An aspartate on a helix of the target, a CopG family transcriptional regulator from Paenibacillaceae, sets a negative charge beside a hydrophobic patch. The binder, an antibody Fv, covers both. All structures and binding effects here are computed, and however plausible, none has been measured.

Target: MSKREEKEVVVPASAPLAESAYEKAQFLVSSRYTPAQRDILAAVLEDGKSYTDNQAKQALETYLRKELK

Starting binder: VH: QVQLVESGGGVVQPGRSLRLSCAASGFTFSSYSMHWVRQTPDRGLEWVAIIYQDEGIKFYADSVKGRFTISRDNYKNTLYLQMNSLRAEDTAVYFCARSSSTSTGTIRLDYWGQGTLVTVSS VL: DIQMTQSPSTLSASVGDRVTITCRASQSISNRLAWYQQKPGKAPKLLIYKASSLQTGVPSRFSGSGSGTEFTLTISGLQPDDFVTYYCLQGGLRMTFGQGTKVEIK

The predicted pose of the binder on its target:
Amino acid sequence: MSKREEKEVVVPASAPLAESAYEKAQFLVSSRYTPAQRDILAAVLEDGKSYTDNQAKQALETYLRKELK
Amino acid sequence: QVQLVESGGGVVQPGRSLRLSCAASGFTFSSYSMHWVRQTPDRGLEWVAIIYQDEGIKFYADSVKGRFTISRDNYKNTLYLQMNSLRAEDTAVYFCARSSSTSTGTIRLDYWGQGTLVTVSS
Amino acid sequence: DIQMTQSPSTLSASVGDRVTITCRASQSISNRLAWYQQKPGKAPKLLIYKASSLQTGVPSRFSGSGSGTEFTLTISGLQPDDFVTYYCLQGGLRMTFGQGTKVEIK
């Protein structure tokens, strides 16, 4: 059984390219997100707009922080 | 064969507490989000709360936030609503309901229990 | 929160009539709208989801349309069992129901 993810220390400036962006609809079918996360993304992301994974994660964090406080 | 059965309703005075239960059967309980919805003759249906498969993710209607707590026990296949600081306006029939997941991010309530009556009066 | 305004509150009709019930959302909900029927003493029953998709086992005389902020439920050829109450539900996060429409026999 193999893992794809690199577990080693990641150097932040190790030449990242532009992150891939996905349409909102792609996040809503992604198994990377829980049902709760998909429902939140459906509520906070704009229809017809694309987002990177980092933008989606930030949107989730912002919503959950607001709901906790 | 999905079945949801609420219990624990009754008559209580304002300011008191009550705990509702919803027994689930006929489906994999831990795989679904669960809701409480209440109904009065003059105000109709009002969504109260959701709890996700991850017990830590919960949302509440503003009218009950800080007073009600939704919880679940996936081992016992049971949904709960702890209702504190009850008010006359909390008088309603309380339904539990299961969410049907969709890939469009649409939440829908596809199965409901029969309801349990909560009356808050002095 | 998203407010749902349902109209009319009460509707008088006869068996065989075609009737339309409207829900308006306070902001766009795309197609995240469901319609429910409720008979007295019973829990609500899902009729339409995603604005226009017919739930399994629901008669084809029920149909839904709309997107964004305005939605309709149409019942073509009312039957005796249809003289009950109908609710819309916005199926996004922090769900909200319309106030209901009672369909009464004329």
């Amino acid at each position: 059984m193999s893992k794809r993810e690199e577990k080693e220390v990641v150097v932040p400036a190790s030449a990242p390219l532009a992150e891939s962006a996905y349409e909102k609809a792609q996040f809503l079918v992604s198994s990377r997100y829980t049902p709760a996360q998909r429902d939140i993304l459906a509520a906070v992301l704009e229809d017809g707009k694309s987002y990177t994974d980092n933008q989606a994660k930030q949107a989730l964090e912002t919503y959950l922080r607001k709901e906790l406080k | 064969q999905v079945q949801l059965v609420e219990s624990g309703g009754g008559v209580v005075q304002p300011g008191r507490s009550l705990r509702l239960s919803c027994a689930a059967s006929g489906f994999t309980f831990s795989s679904y989000s669960m809701h409480w919805v209440r109904q009065t003759p003059d105000r109709g249906l009002e969504w109260v709360a959701i709890i996700y498969q991850d017990e830590g993710i919960k949302f509440y209607a503003d009218s009950v936030k800080g007073r009600f707590t939704i919880s679940r026990d996936n081992y016992k296949n049971t949904l709960y609503l702890q209702m504190n600081s009850l008010r006359a306006e909390d008088t309603a029939v309380y339904f539990c309901a299961r969410s049907s997941s969709t890939s469009t991010g649409t939440i829908r309530l596809d199965y409901w229990g029969q309801g349990t009556l909560v009356t808050v009066s002095s | 929160d998203i407010q749902m305004t349902q109209s009319p509150s009460t509707l008088s009709a006869s068996v065989g009539d075609r009737v339309t019930i409207t829900c308006r959302a306070s902001q766009s909900i795309s197609n995240r709208l469901a319609w429910y029927q409720q008979k007295p003493g019973k829990a609500p029953k899902l009729l339409i989801y995603k604005a226009s998709s017919l739930q399994t086992g629901v008669p084809s005389r029920f149909s839904g349309s709309g997107s964004g902020t305005e939605f309709t439920l149409t019942i073509s050829g009312l039957q005796p069992d249809d003289f009950v109450t109908y609710y819309c539900l916005q199926g996004g996060l922090r769900m909200t129901f319309g106030q209901g429409t009672k369909v009464e026999i004329k």

Binder residues carry H: or L: for the heavy or light chain and are numbered sequentially along each. Target residues have no prefix: the aspartate is Asp39, and the patch comprises Ile40, Tyr63 and Leu64. Each candidate is made from the template, the best design so far.

Does tyrosine in place of H:Phe59, a CDR-H2 residue resting on Ile40, Tyr63, Leu64 and Glu67, outperform the template? No, predicted binding is far worse. No reliable pose emerges, but the added hydroxyl may be costly to bury against this patch.

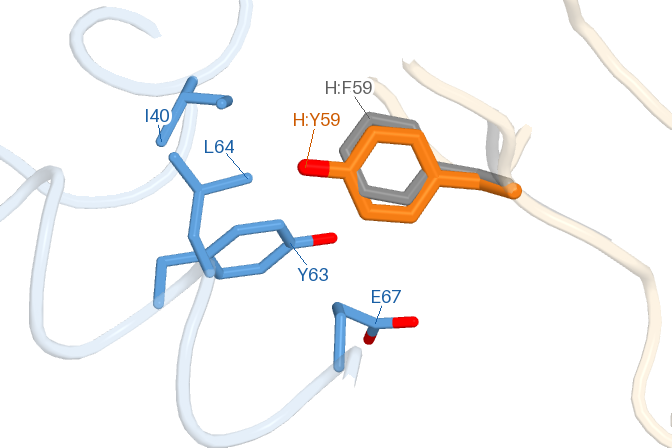
Tyrosine (orange) in place of H:Phe59 (gray), overlaid on the template's pose, with target Ile40, Tyr63, Leu64 and Glu67 (blue). Dashes in these pictures mark polar contacts in a single prediction; a bond that most other predictions lack is treated as absent in the text.

Is it harmful or helpful to put tryptophan in place of both H:Tyr52 and L:Leu93, glutamate in place of H:Gln53 and histidine in place of H:Phe59? In CDR-H2, H:Tyr52 hydrogen-bonds to Asp39, H:Gln53 touches Pro35 and H:Phe59 covers the patch; in CDR-L3, L:Leu93 meets Asp39, Ile40 and Tyr63. Very harmful, by prediction. The binder cannot be placed confidently, and no single change can be blamed.

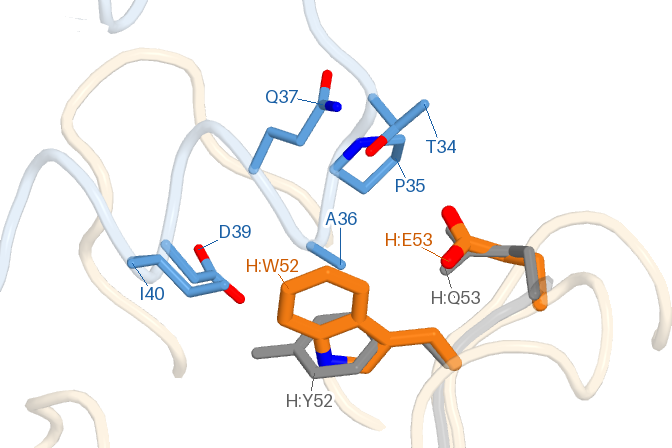
Tryptophan at H:52 and glutamate at H:53, overlaid on the template's pose near Pro35, Ala36 and Asp39.

Does methionine in place of both H:Tyr52 and L:Leu93, each touching Asp39, push affinity up or down? Down, in the prediction. Both methionines reach Ile40 and other residues bond to Asp39, but H:Phe59 leaves Ile40 and framework H:Lys65 loses its salt bridge to Glu67. The flexible replacements may seat the binder less well.

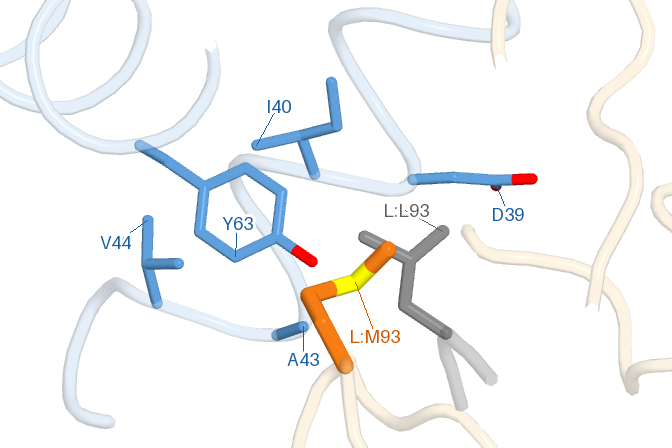
Methionine in place of L:Leu93, with Ile40, Ala43 and Tyr63.

Which way does affinity shift with serine in place of H:Ile57, which lies against Ala36, and threonine in place of L:Gly92, which has no lasting contact? Upward, by prediction, and this becomes the template. The serine only grazes Ala36 and the threonine Ala43, so the contacts do not explain the gain.

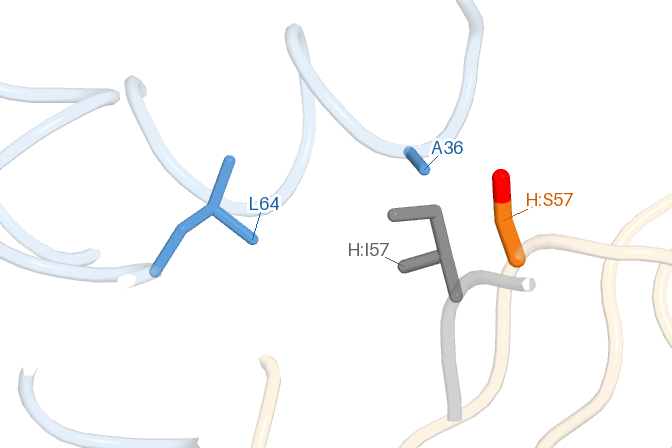
Serine in place of H:Ile57, with Ala36 and Leu64.

Would you expect phenylalanine in place of H:Tyr52, leucine in place of H:Gly105, threonine in place of L:Ser30 and tyrosine in place of L:Leu93 to destabilise the complex? The originals respectively bond to Asp39, skim Leu28 and Ala42, bond to Asp47, and contact Ile40 and Tyr63. Yes, the modelled complex is greatly destabilised. It has no dependable pose; added bulk or the lost H:Tyr52 hydroxyl could be responsible.

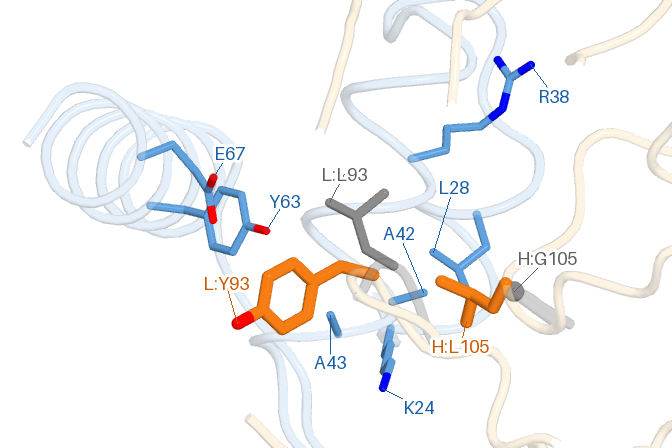
Tyrosine at L:93 and leucine at H:105, overlaid on the template's pose near Leu28, Ala42 and Tyr63.

Does the fit improve with threonine in place of both H:Gln53 and H:Gly105, proline in place of H:Ser100 and lysine in place of H:Ile107? Of these, only H:Ile107 in CDR-H3 presses against the target, at Asp39. No, predicted binding worsens. The lysine pairs with Asp39, while the other new residues make no lasting contact and L:Arg32 loses its salt bridge to Asp47. A new charge pair apparently need not bring a net gain.

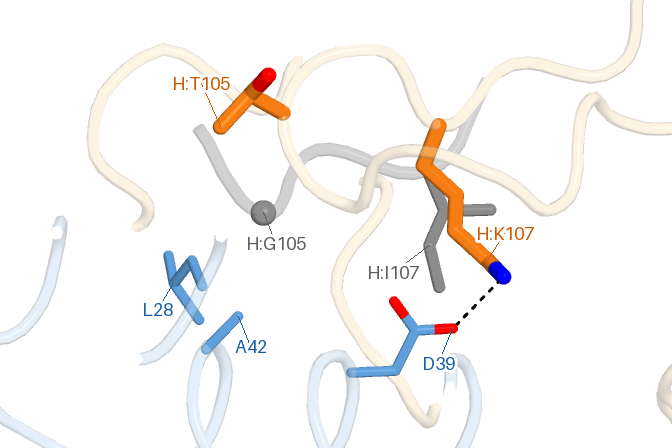
Threonine at H:105 and lysine at H:107, with Leu28, Asp39 and Ala42.

Is it fair to say that glutamate in place of H:Asp54, a CDR-H2 residue without steady target contact, beats the template? No, it is predicted to fall far short. The glutamate finds no partner either, but the pose moves and both H:Phe59 and L:Leu93 come off Ile40, suggesting an indirect effect.

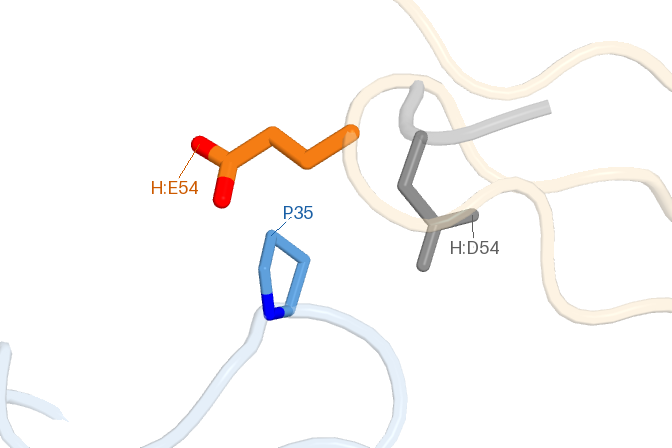
Glutamate in place of H:Asp54, with Pro35.

Is glutamine in place of H:Phe59, on the hydrophobic patch, harmful or helpful alongside valine in place of H:Ile107, against Asp39? Harmful, the prediction suggests. Glutamine hydrogen-bonds to Tyr63 but gives up Ile40, Leu64 and Glu67, and valine hardly reaches Asp39. L:Thr92 settles on Ala43, while L:Arg32 parts from Asp47. Reduced nonpolar contact is a plausible cause.

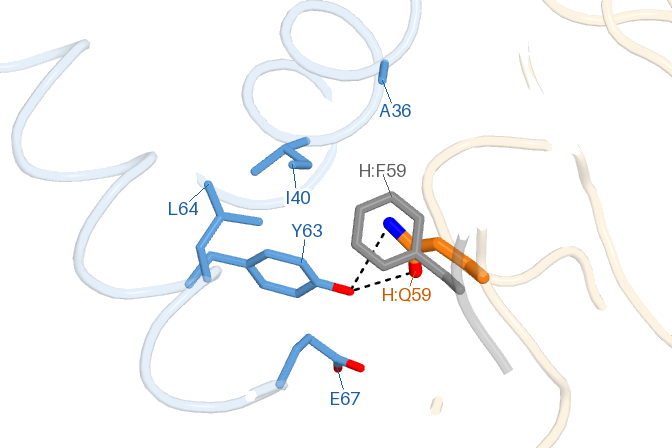
Glutamine in place of H:Phe59, with Ile40, Tyr63, Leu64 and Glu67.

Does affinity go up or down with glutamate in place of H:Asp54, histidine in place of L:Ser30, valine in place of L:Leu93 and lysine in place of L:Met95? L:Ser30 in CDR-L1 bonds to Asp47, L:Leu93 touches Ile40 and Tyr63, and the others lack steady contacts. Up, by prediction, and all four changes enter the template.

The histidine lies on Leu28, the valine keeps the patch contacts and adds a backbone-to-backbone hydrogen bond with Asp39, and the lysine forms a salt bridge with Asp39. L:Arg32 switches from Asp47 to Asp39, escaping the like charge of Lys24. H:Ile107 leaves Asp39, but H:Thr106 bonds to it, L:Gln27 to Ala43 and L:Ser28 to Asp47. Better charge matching may drive the gain, though no change is isolated, and the glutamate is unfavorable alone.

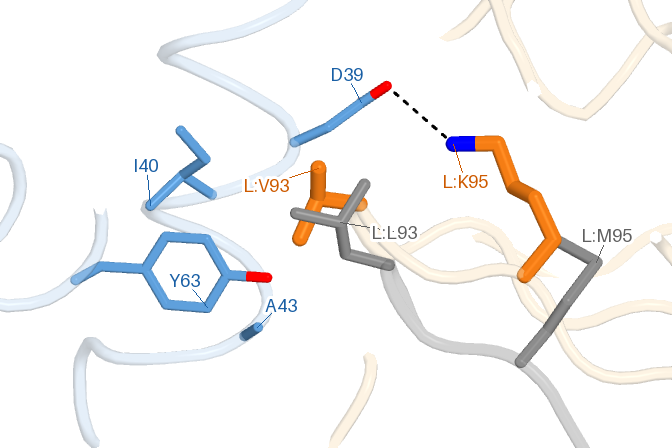
Valine at L:93 and lysine at L:95, with Asp39, Ile40, Ala43 and Tyr63.

Where does affinity move with leucine in place of L:His30, on Leu28, and aspartate in place of L:Arg32, which pairs with Asp39 and touches Ala42 near Arg38? Sharply downward, as computed. Leucine merely brushes Lys24 and Ala42, and aspartate holds no contact. Losing the salt bridge and the Leu28 contact probably both matter.

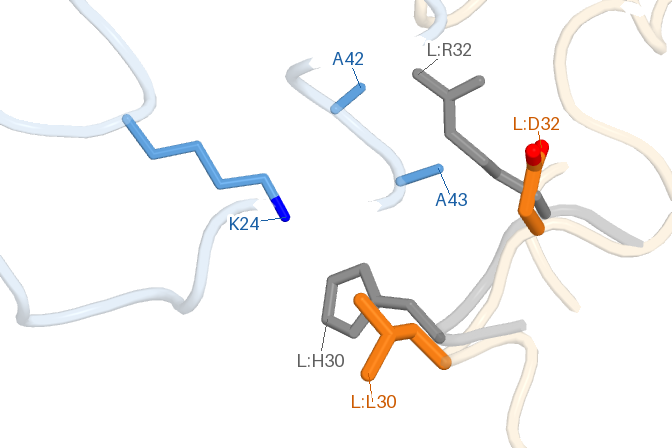
Leucine at L:30 and aspartate at L:32 near Lys24 and Ala42, with the template overlaid on the new pose.

Would leucine in place of H:Phe59, now against Tyr63, Leu64 and Glu67, destabilise the complex? Yes, severely, in the prediction. Leucine fails to engage the target, and CDR-L1 loses contacts with Leu28, Ala43 and Asp47. Hydrophobicity alone seems insufficient without the ring's reach and shape.

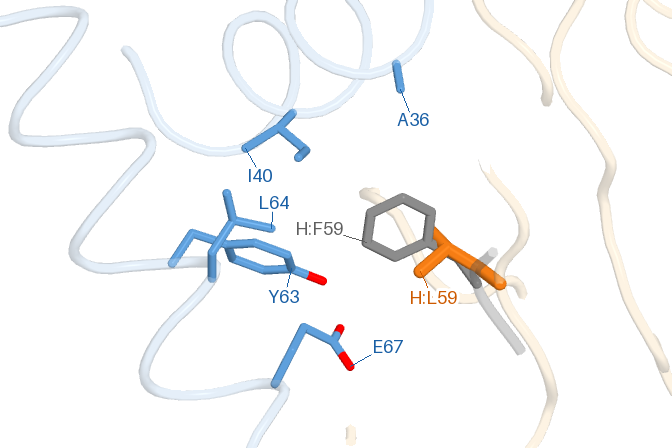
Leucine in place of H:Phe59, with Tyr63, Leu64 and Glu67.

Is complementarity improved by asparagine in place of H:Tyr52, alanine in place of H:Ser57 and tyrosine in place of both H:Ser103 and L:His30? H:Tyr52 covers Pro35, Ala36 and Asp39, H:Ser57 grazes Ala36, H:Ser103 skims Leu28, Val29 and Arg38, and L:His30 rests on Leu28. No, predicted binding is much worse. With no trustworthy pose, the loss of the H:Tyr52 ring is only one possible cause.

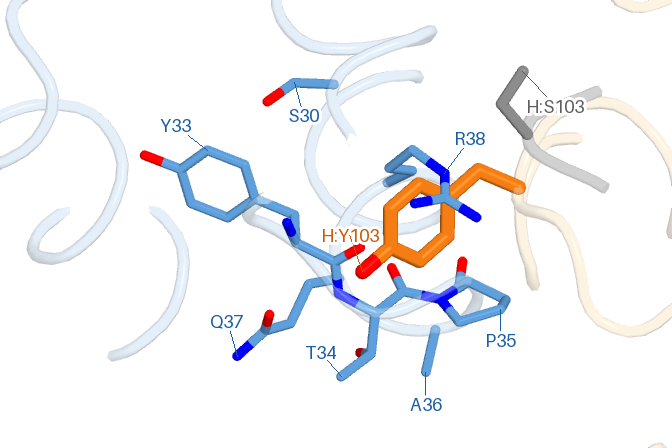
Tyrosine in place of H:Ser103, overlaid on the template's pose near Tyr33, Pro35 and Arg38.

Does leucine in place of L:Gly91, a CDR-L3 residue just brushing Asp39, outperform the template? Yes, predicted binding improves, and the change is kept. Leucine itself scarcely meets Asp39, but H:Ser103 gains a backbone hydrogen bond to Arg38, and H:Thr106 another to Asp39. The larger side chain may brace CDR-H3 against the target.

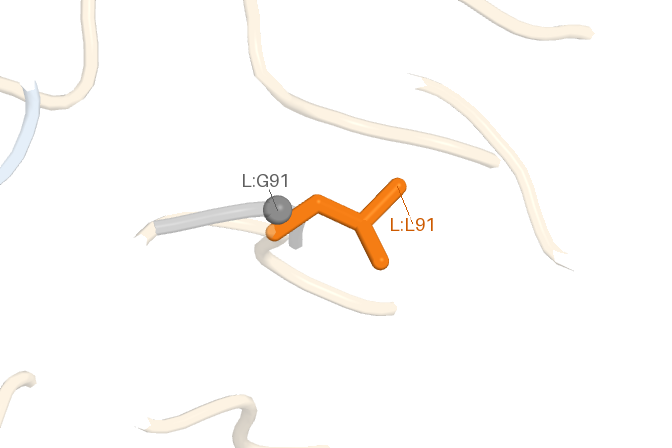
Leucine in place of L:Gly91, with no target residue near enough to show.

Is arginine in place of H:Ser99, which has no steady contact, harmful or helpful together with tryptophan in place of L:Arg32, which meets Asp39 and Ala42? Strongly harmful, as modelled. The new arginine pairs with Asp39 and tryptophan bonds to the Ala42 backbone, but the pose shifts and H:Ser103 and H:Thr106 lose their hydrogen bonds. The substitute salt bridge apparently cannot compensate.

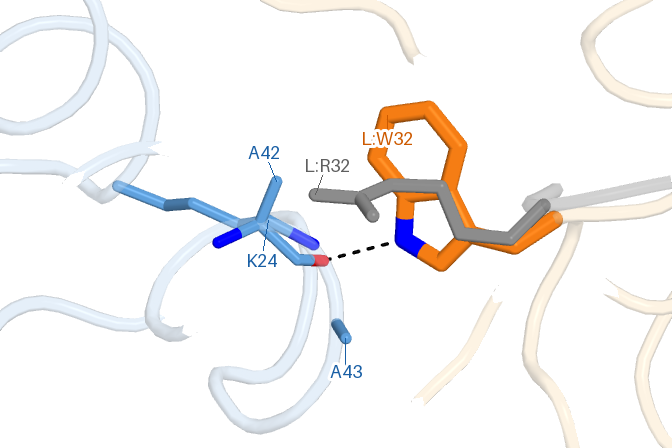
Tryptophan in place of L:Arg32 near Lys24, Ala42 and Ala43, with the template overlaid on the new pose.

Does tyrosine in place of L:Arg32, with its Asp39 salt bridge and Ala42 contact, push affinity up or down? Down, by prediction. Tyrosine lies against Leu28, Asp39 and Ala42, but a neutral ring seems a poor exchange for the positive charge.

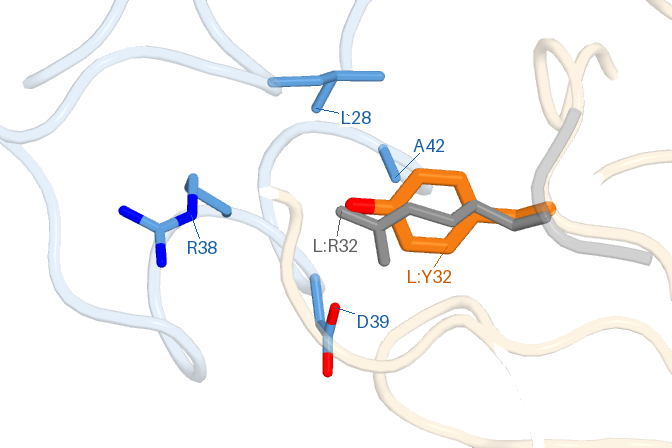
Tyrosine in place of L:Arg32, with Leu28, Arg38, Asp39 and Ala42.

The best design overall is the candidate that adds L:Leu91 to H:Glu54, H:Ser57, L:His30, L:Thr92, L:Val93 and L:Lys95. It is predicted to bind far better than the start, with moderate confidence in its interface.

Final binder: VH: QVQLVESGGGVVQPGRSLRLSCAASGFTFSSYSMHWVRQTPDRGLEWVAIIYQEEGSKFYADSVKGRFTISRDNYKNTLYLQMNSLRAEDTAVYFCARSSSTSTGTIRLDYWGQGTLVTVSS VL: DIQMTQSPSTLSASVGDRVTITCRASQSIHNRLAWYQQKPGKAPKLLIYKASSLQTGVPSRFSGSGSGTEFTLTISGLQPDDFVTYYCLQLTVRKTFGQGTKVEIK

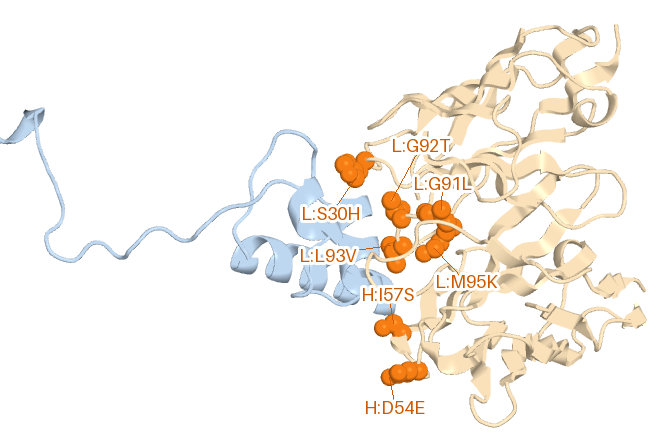
The final complex, with the target pale blue, the binder pale orange and changed side chains as orange spheres.

What does this target want from a binder? The predictions favor surrounding Asp39 with positive charge from L:Arg32 and L:Lys95 and hydrogen bonds from H:Tyr52, H:Thr106 and the L:Val93 backbone. On the hydrophobic patch they favor phenylalanine at H:59 and a compact aliphatic residue at L:93. At the edges, the favored design has L:His30 on Ala25 and Leu28, and H:Lys65 and L:Arg94 paired with Glu67, while leucine at L:91 seems to help indirectly.

The predictions argue against tyrosine or leucine at H:59 and against removing the charge at L:32. Replacements of H:Tyr52, polar residues at H:59 and large rings at L:93 also fare poorly, though they appear only alongside other changes.